# Substitutions in a nanobody directed at a Streptomyces DUF5753 protein

A histidine on a loop is the most distinctive residue of this site, lying near a stretch of strands that presents a phenylalanine and an arginine. The target is a DUF5753 domain-containing protein from Streptomyces, possibly a single domain of it, and the binder is a 125-residue nanobody. All structures and effects on binding described here were inferred by computation, and none was observed experimentally.

Target sequence: MAAENGAGTPGSVIREWQSVLAEPSGVIDPALARAAHANPRLSSLFPLISHGSLQFSRCTRPPWSRDVPSLFRRHDGRFSVIRLLETGESGHRYVGVADTAPEAVALLSAALPEDWGPAIEGAADEL

Starting nanobody: EVQLQASGGGFVQPGGSLRLSCAASGYTSDVLLIGWFRQAPGKEREFVSAIMLIDPGITYYADSVKGRFTISRDNSKNTVYLQMNSLRAEDTATYYCAPSKRLPGSDRPSAYGYWGQGTQVTVSS

In silico complex, binder last:
């Protein structure tokens, strides 16, 4: 039974974060992974690693929700926050650039609707 | 559909350098990445490098080319470049560039749209 009452973080999210944090530094920037995990809103979302980027889903199985901005480490050492989904309005894709991982995480967290809670067990169509 | 034209190939000795260009007439707003792939005779097309159009500071490289190849973009010319240094015989291939609208799986040829004509790179002594 899913732990839905009181909006606790599902065990599958917690386990996936343990996996992300254990990855070698060549797979994901450890400062980025740790900063994102330390943020209460992001640590309650399901993390995905893709080509050195850190992405997030509001559900724990594919198809993933694709409505959370992603975190990227740039070759210059800074961090970008980008929405990968195309919108009808072009101004929504680029959230910003930050000098540090914690600042990039703060930009992402601030861009999330206030009423989004922890990821749900399931797929995007169950949201 | 965006068509990309790869150019700049040629013959070069091991240890030499070449710069490939990928020119487009324009990108649609939904193109996320421009990627370089290569295909040697009898082999599957393999990922080489990619650059994110909205943020050219975000680049990707196959392990086999890291430190030797550099991808970049000239915003004023709608051109993506692949600078290839310290070339080896195993870099011999036809090189292609292609657009992609997605990041997950962007190291796979299936993530990319129309493929233009490739440009031949031959590294031999």

Residues are numbered sequentially along each chain. In the starting model, the binder's CDR3 loop and framework Tyr60 gathered around the target's His51. In CDR2, Met52 and Ile58 rested on the target's Phe72, while Asp55 paired with its Arg74. Each step made substitutions in the parent sequence, meaning the best design up to that point, and was judged against it.

## Step 1. Positions 56 and 113

The binder received aspartate in place of Pro56, which grazed the target's His75 from CDR2, and threonine in place of Gly113, a CDR3 residue without steady target contact. The variant was expected to be a much weaker binder and was discarded. No reliable complex was predicted. Proline restricts the backbone and glycine permits unusual turns, so either substitution may have disturbed a loop.

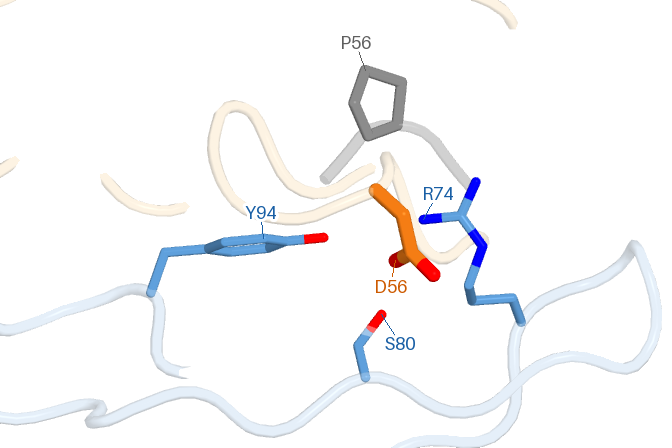
Aspartate in place of Pro56, overlaid on the parent pose near Arg74, Ser80 and Tyr94, with the old side chain gray, the new one orange and target residues blue. Throughout, dashed lines are the polar contacts of just the one model drawn; a bond that most other predictions lack is treated as absent in the text.

## Step 2. Position 55

Glycine was tried in place of Asp55, which formed a salt bridge with the target's Arg74, hydrogen-bonded to Ser80 and lay against Tyr94. A much weaker binder was expected, and the parent sequence stayed. The variant could not be placed with confidence, plausibly because it had lost the carboxylate that anchored CDR2.

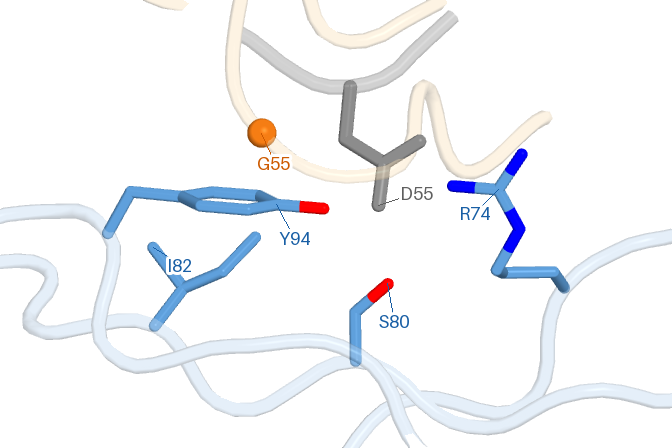
Glycine in place of Asp55, overlaid on the parent pose beside target Arg74, Ser80, Ile82 and Tyr94.

## Step 3. Positions 103 and 106

CDR3 took proline in place of Leu103 and glycine in place of Ser106. Both original residues hydrogen-bonded to the target's His51, and the leucine also pressed against His51 and Phe72. The variant was expected to be a comparable binder and was not kept. Pro103 only brushed the target's Gln55 and Leu84, and Gly106 scarcely reached His51, suggesting that the lost hydrogen bonds were dispensable.

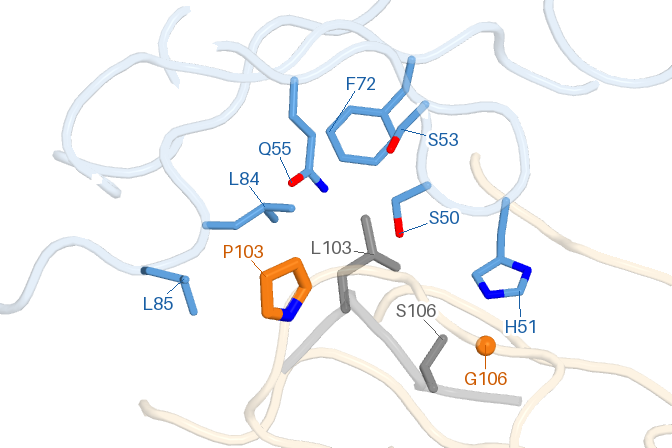
Proline in place of Leu103 and glycine in place of Ser106, with target His51, Gln55, Phe72 and Leu84.

## Step 4. Position 103

Phenylalanine went in place of Leu103, whose side chain met the target's His51 and Phe72 and whose backbone bonded to His51. Expected binding was essentially unchanged, so leucine remained. The ring contacted His51, Phe72 and Leu84, and the binder's Leu32 settled against the target's Arg93. The backbone hydrogen bond was absent, however, which may have offset the added packing.

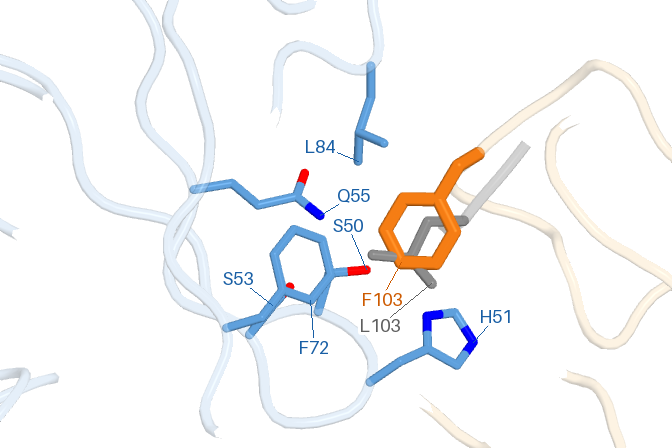
Phenylalanine in place of Leu103, with target His51, Phe72 and Leu84.

## Step 5. Positions 58 and 107

This step combined aspartate in place of Ile58, which rested on the target's Phe72, with phenylalanine in place of Asp107, which rested on His51. The pair was expected to make a much weaker binder and was dropped. No dependable pose emerged. A charge against an aromatic face seemed unfavorable, but the added bulk in CDR3 could also have contributed.

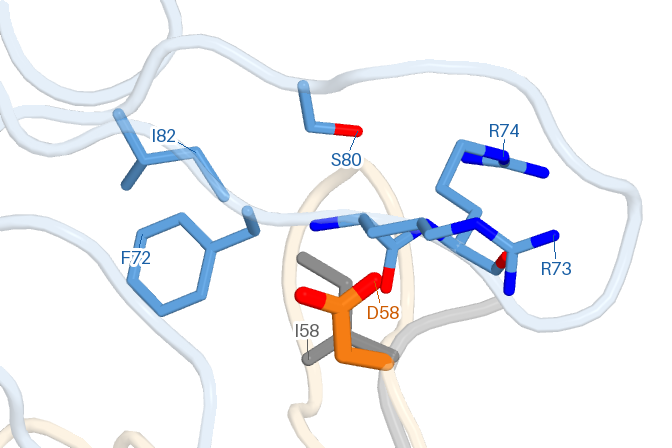
Aspartate in place of Ile58, overlaid on the parent pose near target Phe72, Arg74 and Ile82.

## Step 6. Position 106

Isoleucine was introduced in place of Ser106, which made backbone and side-chain hydrogen bonds to the target's His51. This design was expected to be a stronger binder and became the parent sequence. Ile106 lay against the histidine, while the serine's bonds and the backbone bond from the binder's Leu103 disappeared. Nonpolar cover for His51 apparently outweighed these polar contacts, for which water competes.

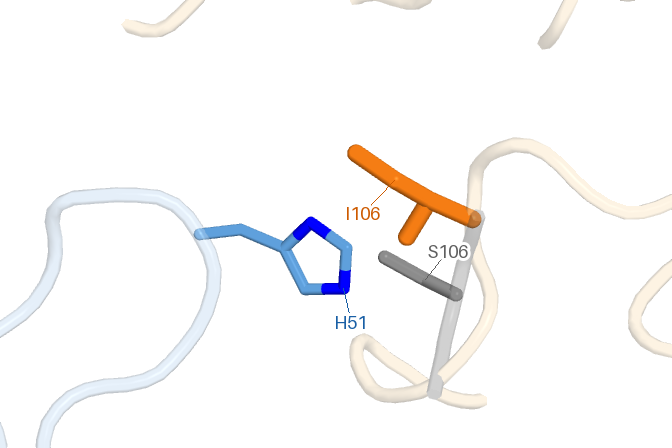
Isoleucine in place of Ser106, beside target His51.

## Step 7. Positions 57 and 103

The substitutions were arginine in place of Gly57, which shared a backbone hydrogen bond with the target's His75, and methionine in place of Leu103, which contacted His51 and Phe72. The expectation was a much weaker binder, and neither was retained. The complex could not be modelled confidently. Arginine might have been repelled by the target's Arg74, although its effect could not be separated from that of methionine.

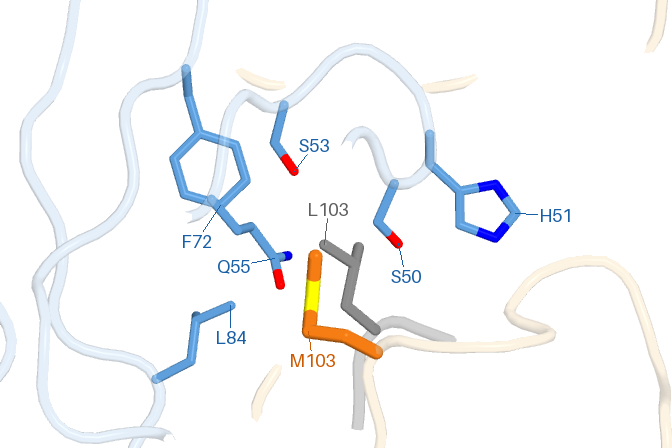
Methionine in place of Leu103, overlaid on the parent pose near target His51, Phe72 and Leu84.

## Step 8. Positions 55 and 57

CDR2 received threonine in place of Asp55, the partner of the target's Arg74, Ser80 and Tyr94, and glutamine in place of Gly57, whose backbone bonded to His75. This variant was expected to be a far weaker binder and was set aside. It lacked a credible pose. Threonine cannot form a salt bridge, and step 2 suggested that losing the aspartate could suffice to explain the result.

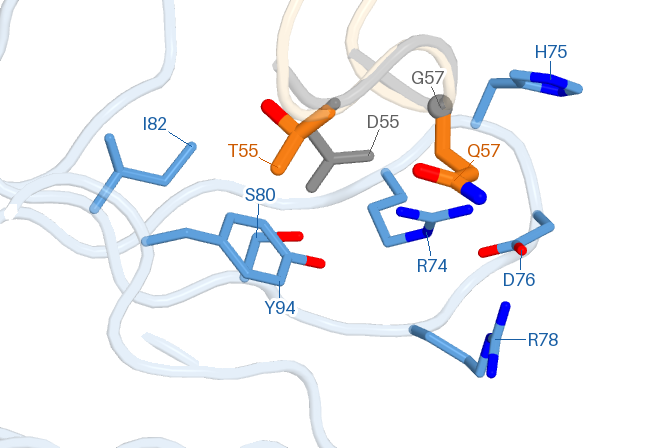
Threonine in place of Asp55 and glutamine in place of Gly57, overlaid on the parent pose near target Arg74, His75, Asp76 and Ser80.

## Step 9. Position 103

Phenylalanine in place of Leu103 was tried again, now alongside Ile106, with the leucine still touching the target's His51 and Phe72. A stronger binder was expected, and the substitution was carried forward. The ring reached the target's Ser50, His51, Ser53, Phe72 and Leu84. Unlike in step 4, this parent had no backbone hydrogen bond at position 103 to lose, which may explain why broader packing now helped.

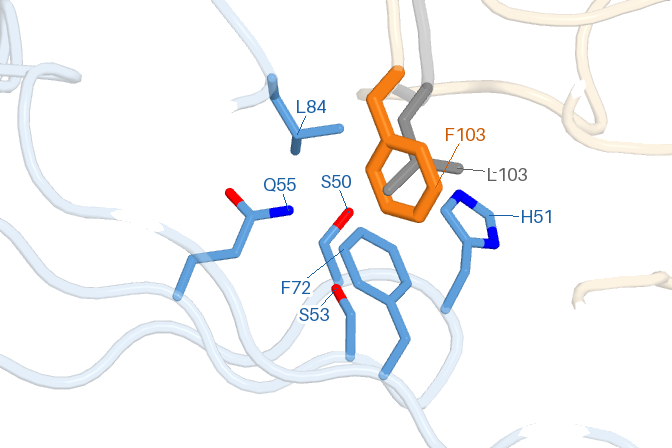
Phenylalanine in place of Leu103, among target Ser50, His51, Ser53, Phe72 and Leu84.

## Step 10. Positions 58 and 107

The binder took tyrosine in place of Ile58, which lay on the target's Phe72, and alanine in place of Asp107, now only lightly touching His51. It was expected to be a much weaker binder, leaving the parent sequence unchanged. No trustworthy pose was obtained. Tyrosine may have been too large for the space, though the loss of Asp107 again complicated the interpretation.

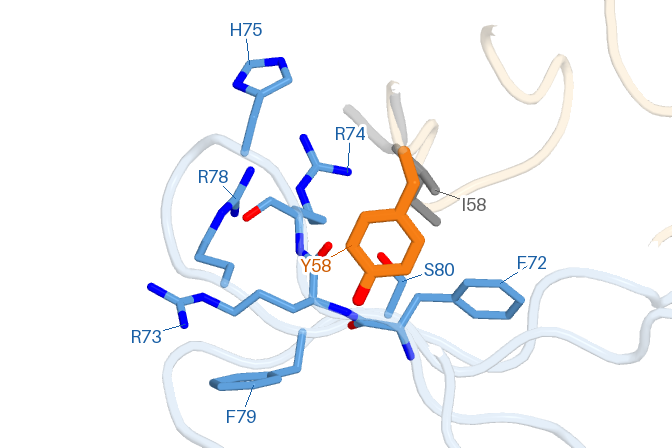
Tyrosine in place of Ile58, overlaid on the parent pose near target Phe72, Arg74 and Ser80.

## Step 11. Position 55

Isoleucine was put in place of Asp55, which in this parent paired with the target's Arg74 and hydrogen-bonded to both Ser80 and Tyr94. The result was expected to be a far weaker binder and was rejected. Its placement was uncertain. Since glycine had fared similarly, the requirement was probably for the charge and hydrogen bonds of aspartate, which hydrophobic bulk could not supply.

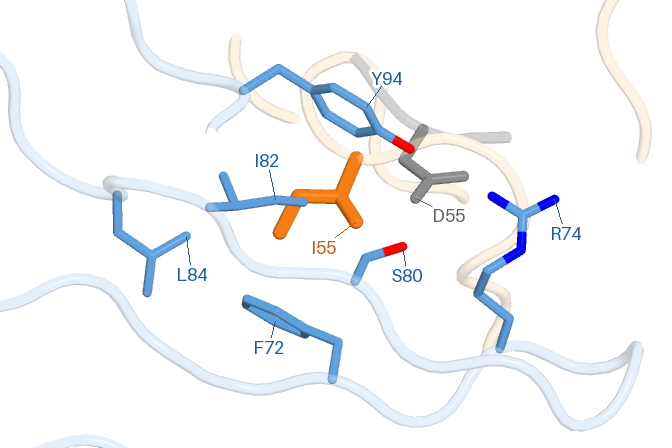
Isoleucine in place of Asp55, overlaid on the parent pose beside target Arg74, Ser80 and Tyr94.

## Step 12. Positions 57 and 106

Glutamine in place of Gly57 was paired with leucine in place of Ile106. The glycine's backbone bonded to the target's His75, while the isoleucine covered His51 and, in this parent, bonded to it through the backbone. The variant was expected to be a stronger binder and became the parent sequence.

Gln57 kept the His75 bond, lay against the target's Arg74 and Asp76, and hydrogen-bonded to the Asp76 backbone. Leu106 retained only the packing on His51. The new contacts offered a plausible explanation, but neither substitution was tested alone. The tolerance of glutamine also pointed to Thr55 as the difficulty in step 8.

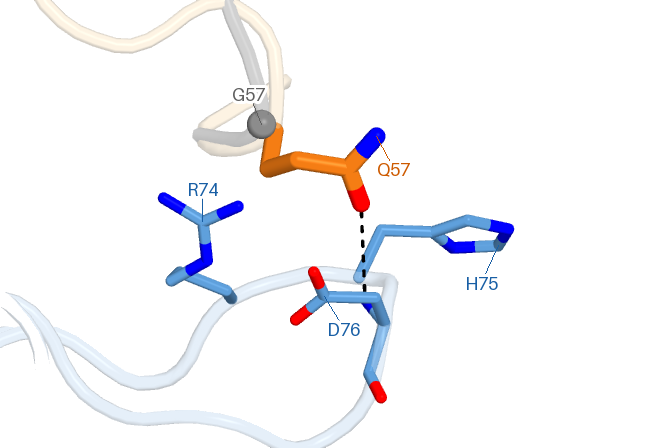
Glutamine in place of Gly57, with target Arg74, His75 and Asp76.

## Step 13. Position 58

Aspartate in place of Ile58, the contact with the target's Phe72, was now examined alone. A much weaker binder was expected, so isoleucine stayed. No convincing complex was predicted. Exchanging hydrocarbon for a carboxylate probably removed packing and imposed a cost for burying charge, which could also account for step 5.

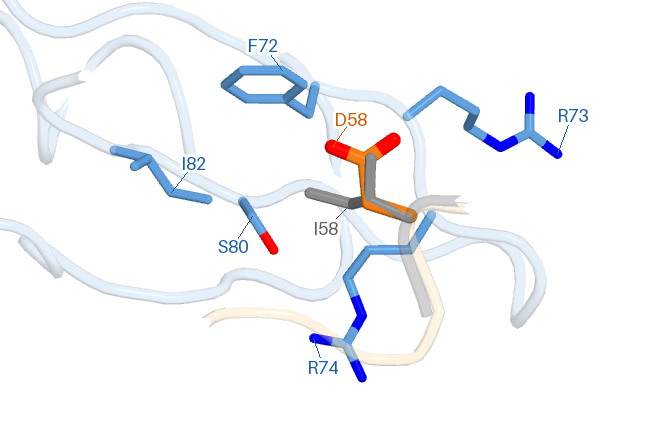
Aspartate in place of Ile58, overlaid on the parent pose beside target Phe72, Arg74 and Ser80.

## Step 14. Positions 32 and 105

Valine was introduced in place of Leu32 in CDR1, and serine in place of Gly105 in CDR3. The leucine skimmed the target's Leu84 and Arg93, and the glycine skimmed His51. The variant was expected to be a binder of similar strength and was not adopted. Both positions stayed marginal, with Val32 also grazing the target's Leu85. The binder's Pro104 gained a backbone hydrogen bond to His51 without evident benefit.

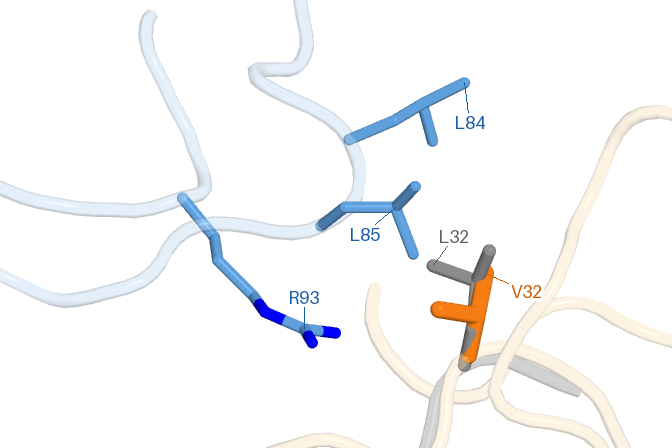
Valine in place of Leu32, near target Leu84, Leu85 and Arg93.

## Step 15. Positions 29 and 107

Glycine went in place of both Ser29 in CDR1, which brushed the target's Glu86 and Arg93, and Asp107, which brushed His51. The outcome was an expected weaker binder, and the parent sequence stood. Gly29 lightly touched the target's Ser90 and Arg93, while Gly107 made no steady contact. These small differences did not explain the decline; greater loop flexibility was one possibility.

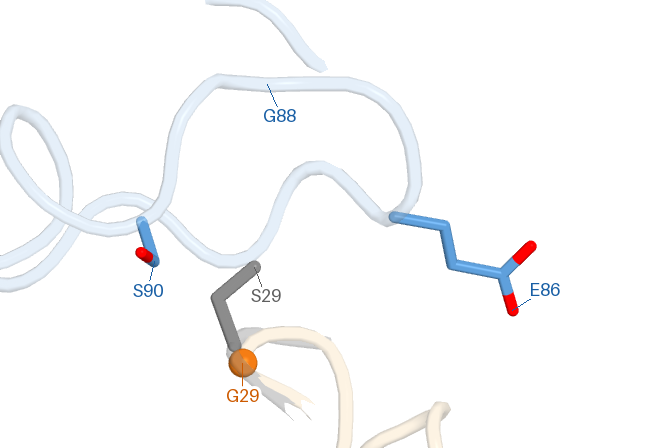
Glycine in place of Ser29, near target Glu86, Gly88 and Ser90.

## Step 16. Position 54

Valine was tried in place of Ile54, a CDR2 residue nestled against the target's Ile82, Arg93 and Tyr94. The variant was expected to be about as strong a binder, and isoleucine was retained. Valine still met Ile82 and Tyr94 but no longer packed against Arg93, suggesting that this last contact contributed little.

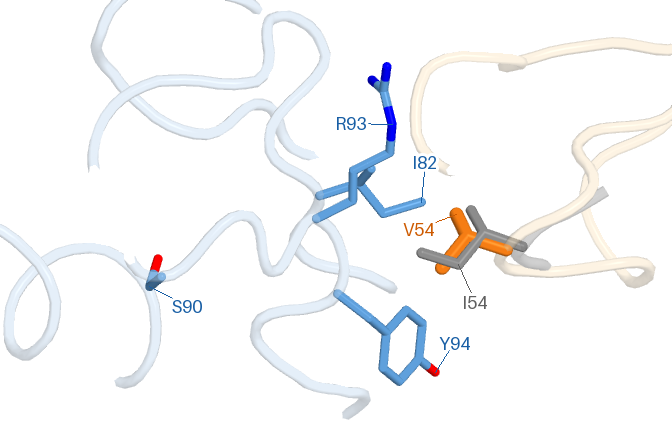
Valine in place of Ile54, with target Ile82, Arg93 and Tyr94.

## Step 17. Positions 58 and 106

The binder received threonine in place of Ile58, which sat on the target's Phe72, and arginine in place of Leu106, which sat on His51. It was expected to be a much weaker binder and was discarded. Its pose could not be established. Both substitutions made a nonpolar contact more polar, and either could have been responsible.

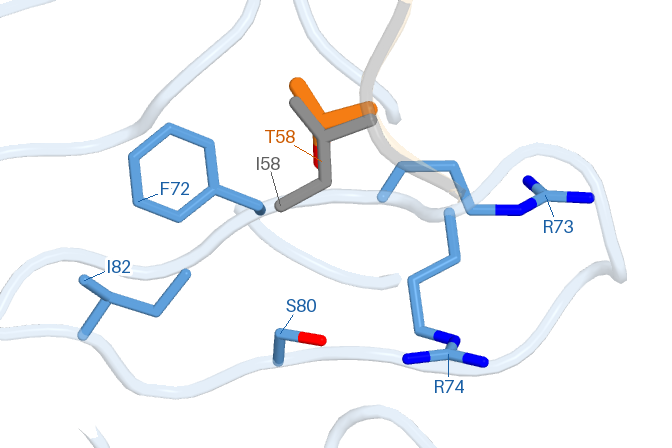
Threonine in place of Ile58, overlaid on the parent pose near target Phe72, Arg74 and Ile82.

## The final design and what the target favors

The best design was that of step 12, with glutamine in place of Gly57, phenylalanine in place of Leu103 and leucine in place of Ser106. It was expected to be a much stronger binder than the starting nanobody, and its interface was predicted with confidence.

Final sequence: EVQLQASGGGFVQPGGSLRLSCAASGYTSDVLLIGWFRQAPGKEREFVSAIMLIDPQITYYADSVKGRFTISRDNSKNTVYLQMNSLRAEDTATYYCAPSKRFPGLDRPSAYGYWGQGTQVTVSS

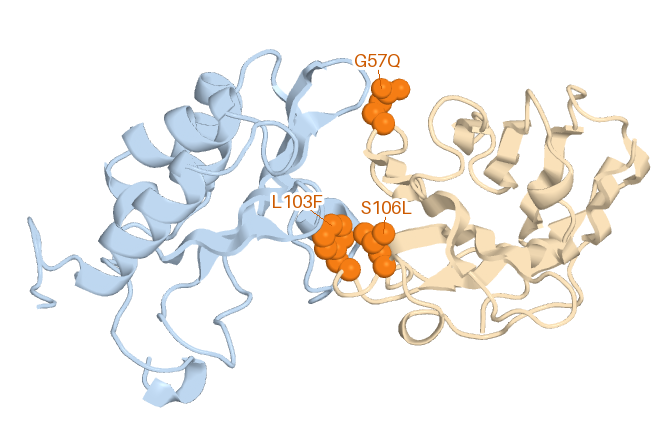
The final complex, with the target pale blue, the binder pale orange and side chains that differ from the start as orange spheres.

In CDR2, the predictions favored aspartate at binder position 55, facing the target's Arg74, Ser80 and Tyr94, and isoleucine at 58, joining Met52 on the target's Phe72. Either isoleucine or valine served at 54, against the target's Ile82 and Tyr94. Glutamine at 57 suited the target's Arg74 to Asp76 segment, although its separate contribution remained unknown.

Around the target's His51, where the binder's Tyr60 also lay, the predictions favored packing over additional hydrogen bonds. This meant isoleucine or leucine at 106 and, in that setting, phenylalanine at 103, extending to the target's Phe72 and Leu84.

The clearest things to avoid were removing the carboxylate at 55 and introducing one at 58. Other replacements at 58, arginine at 57 or 106, and changes to Pro56 or Asp107 warranted caution, though each appeared only in paired substitutions expected to weaken binding.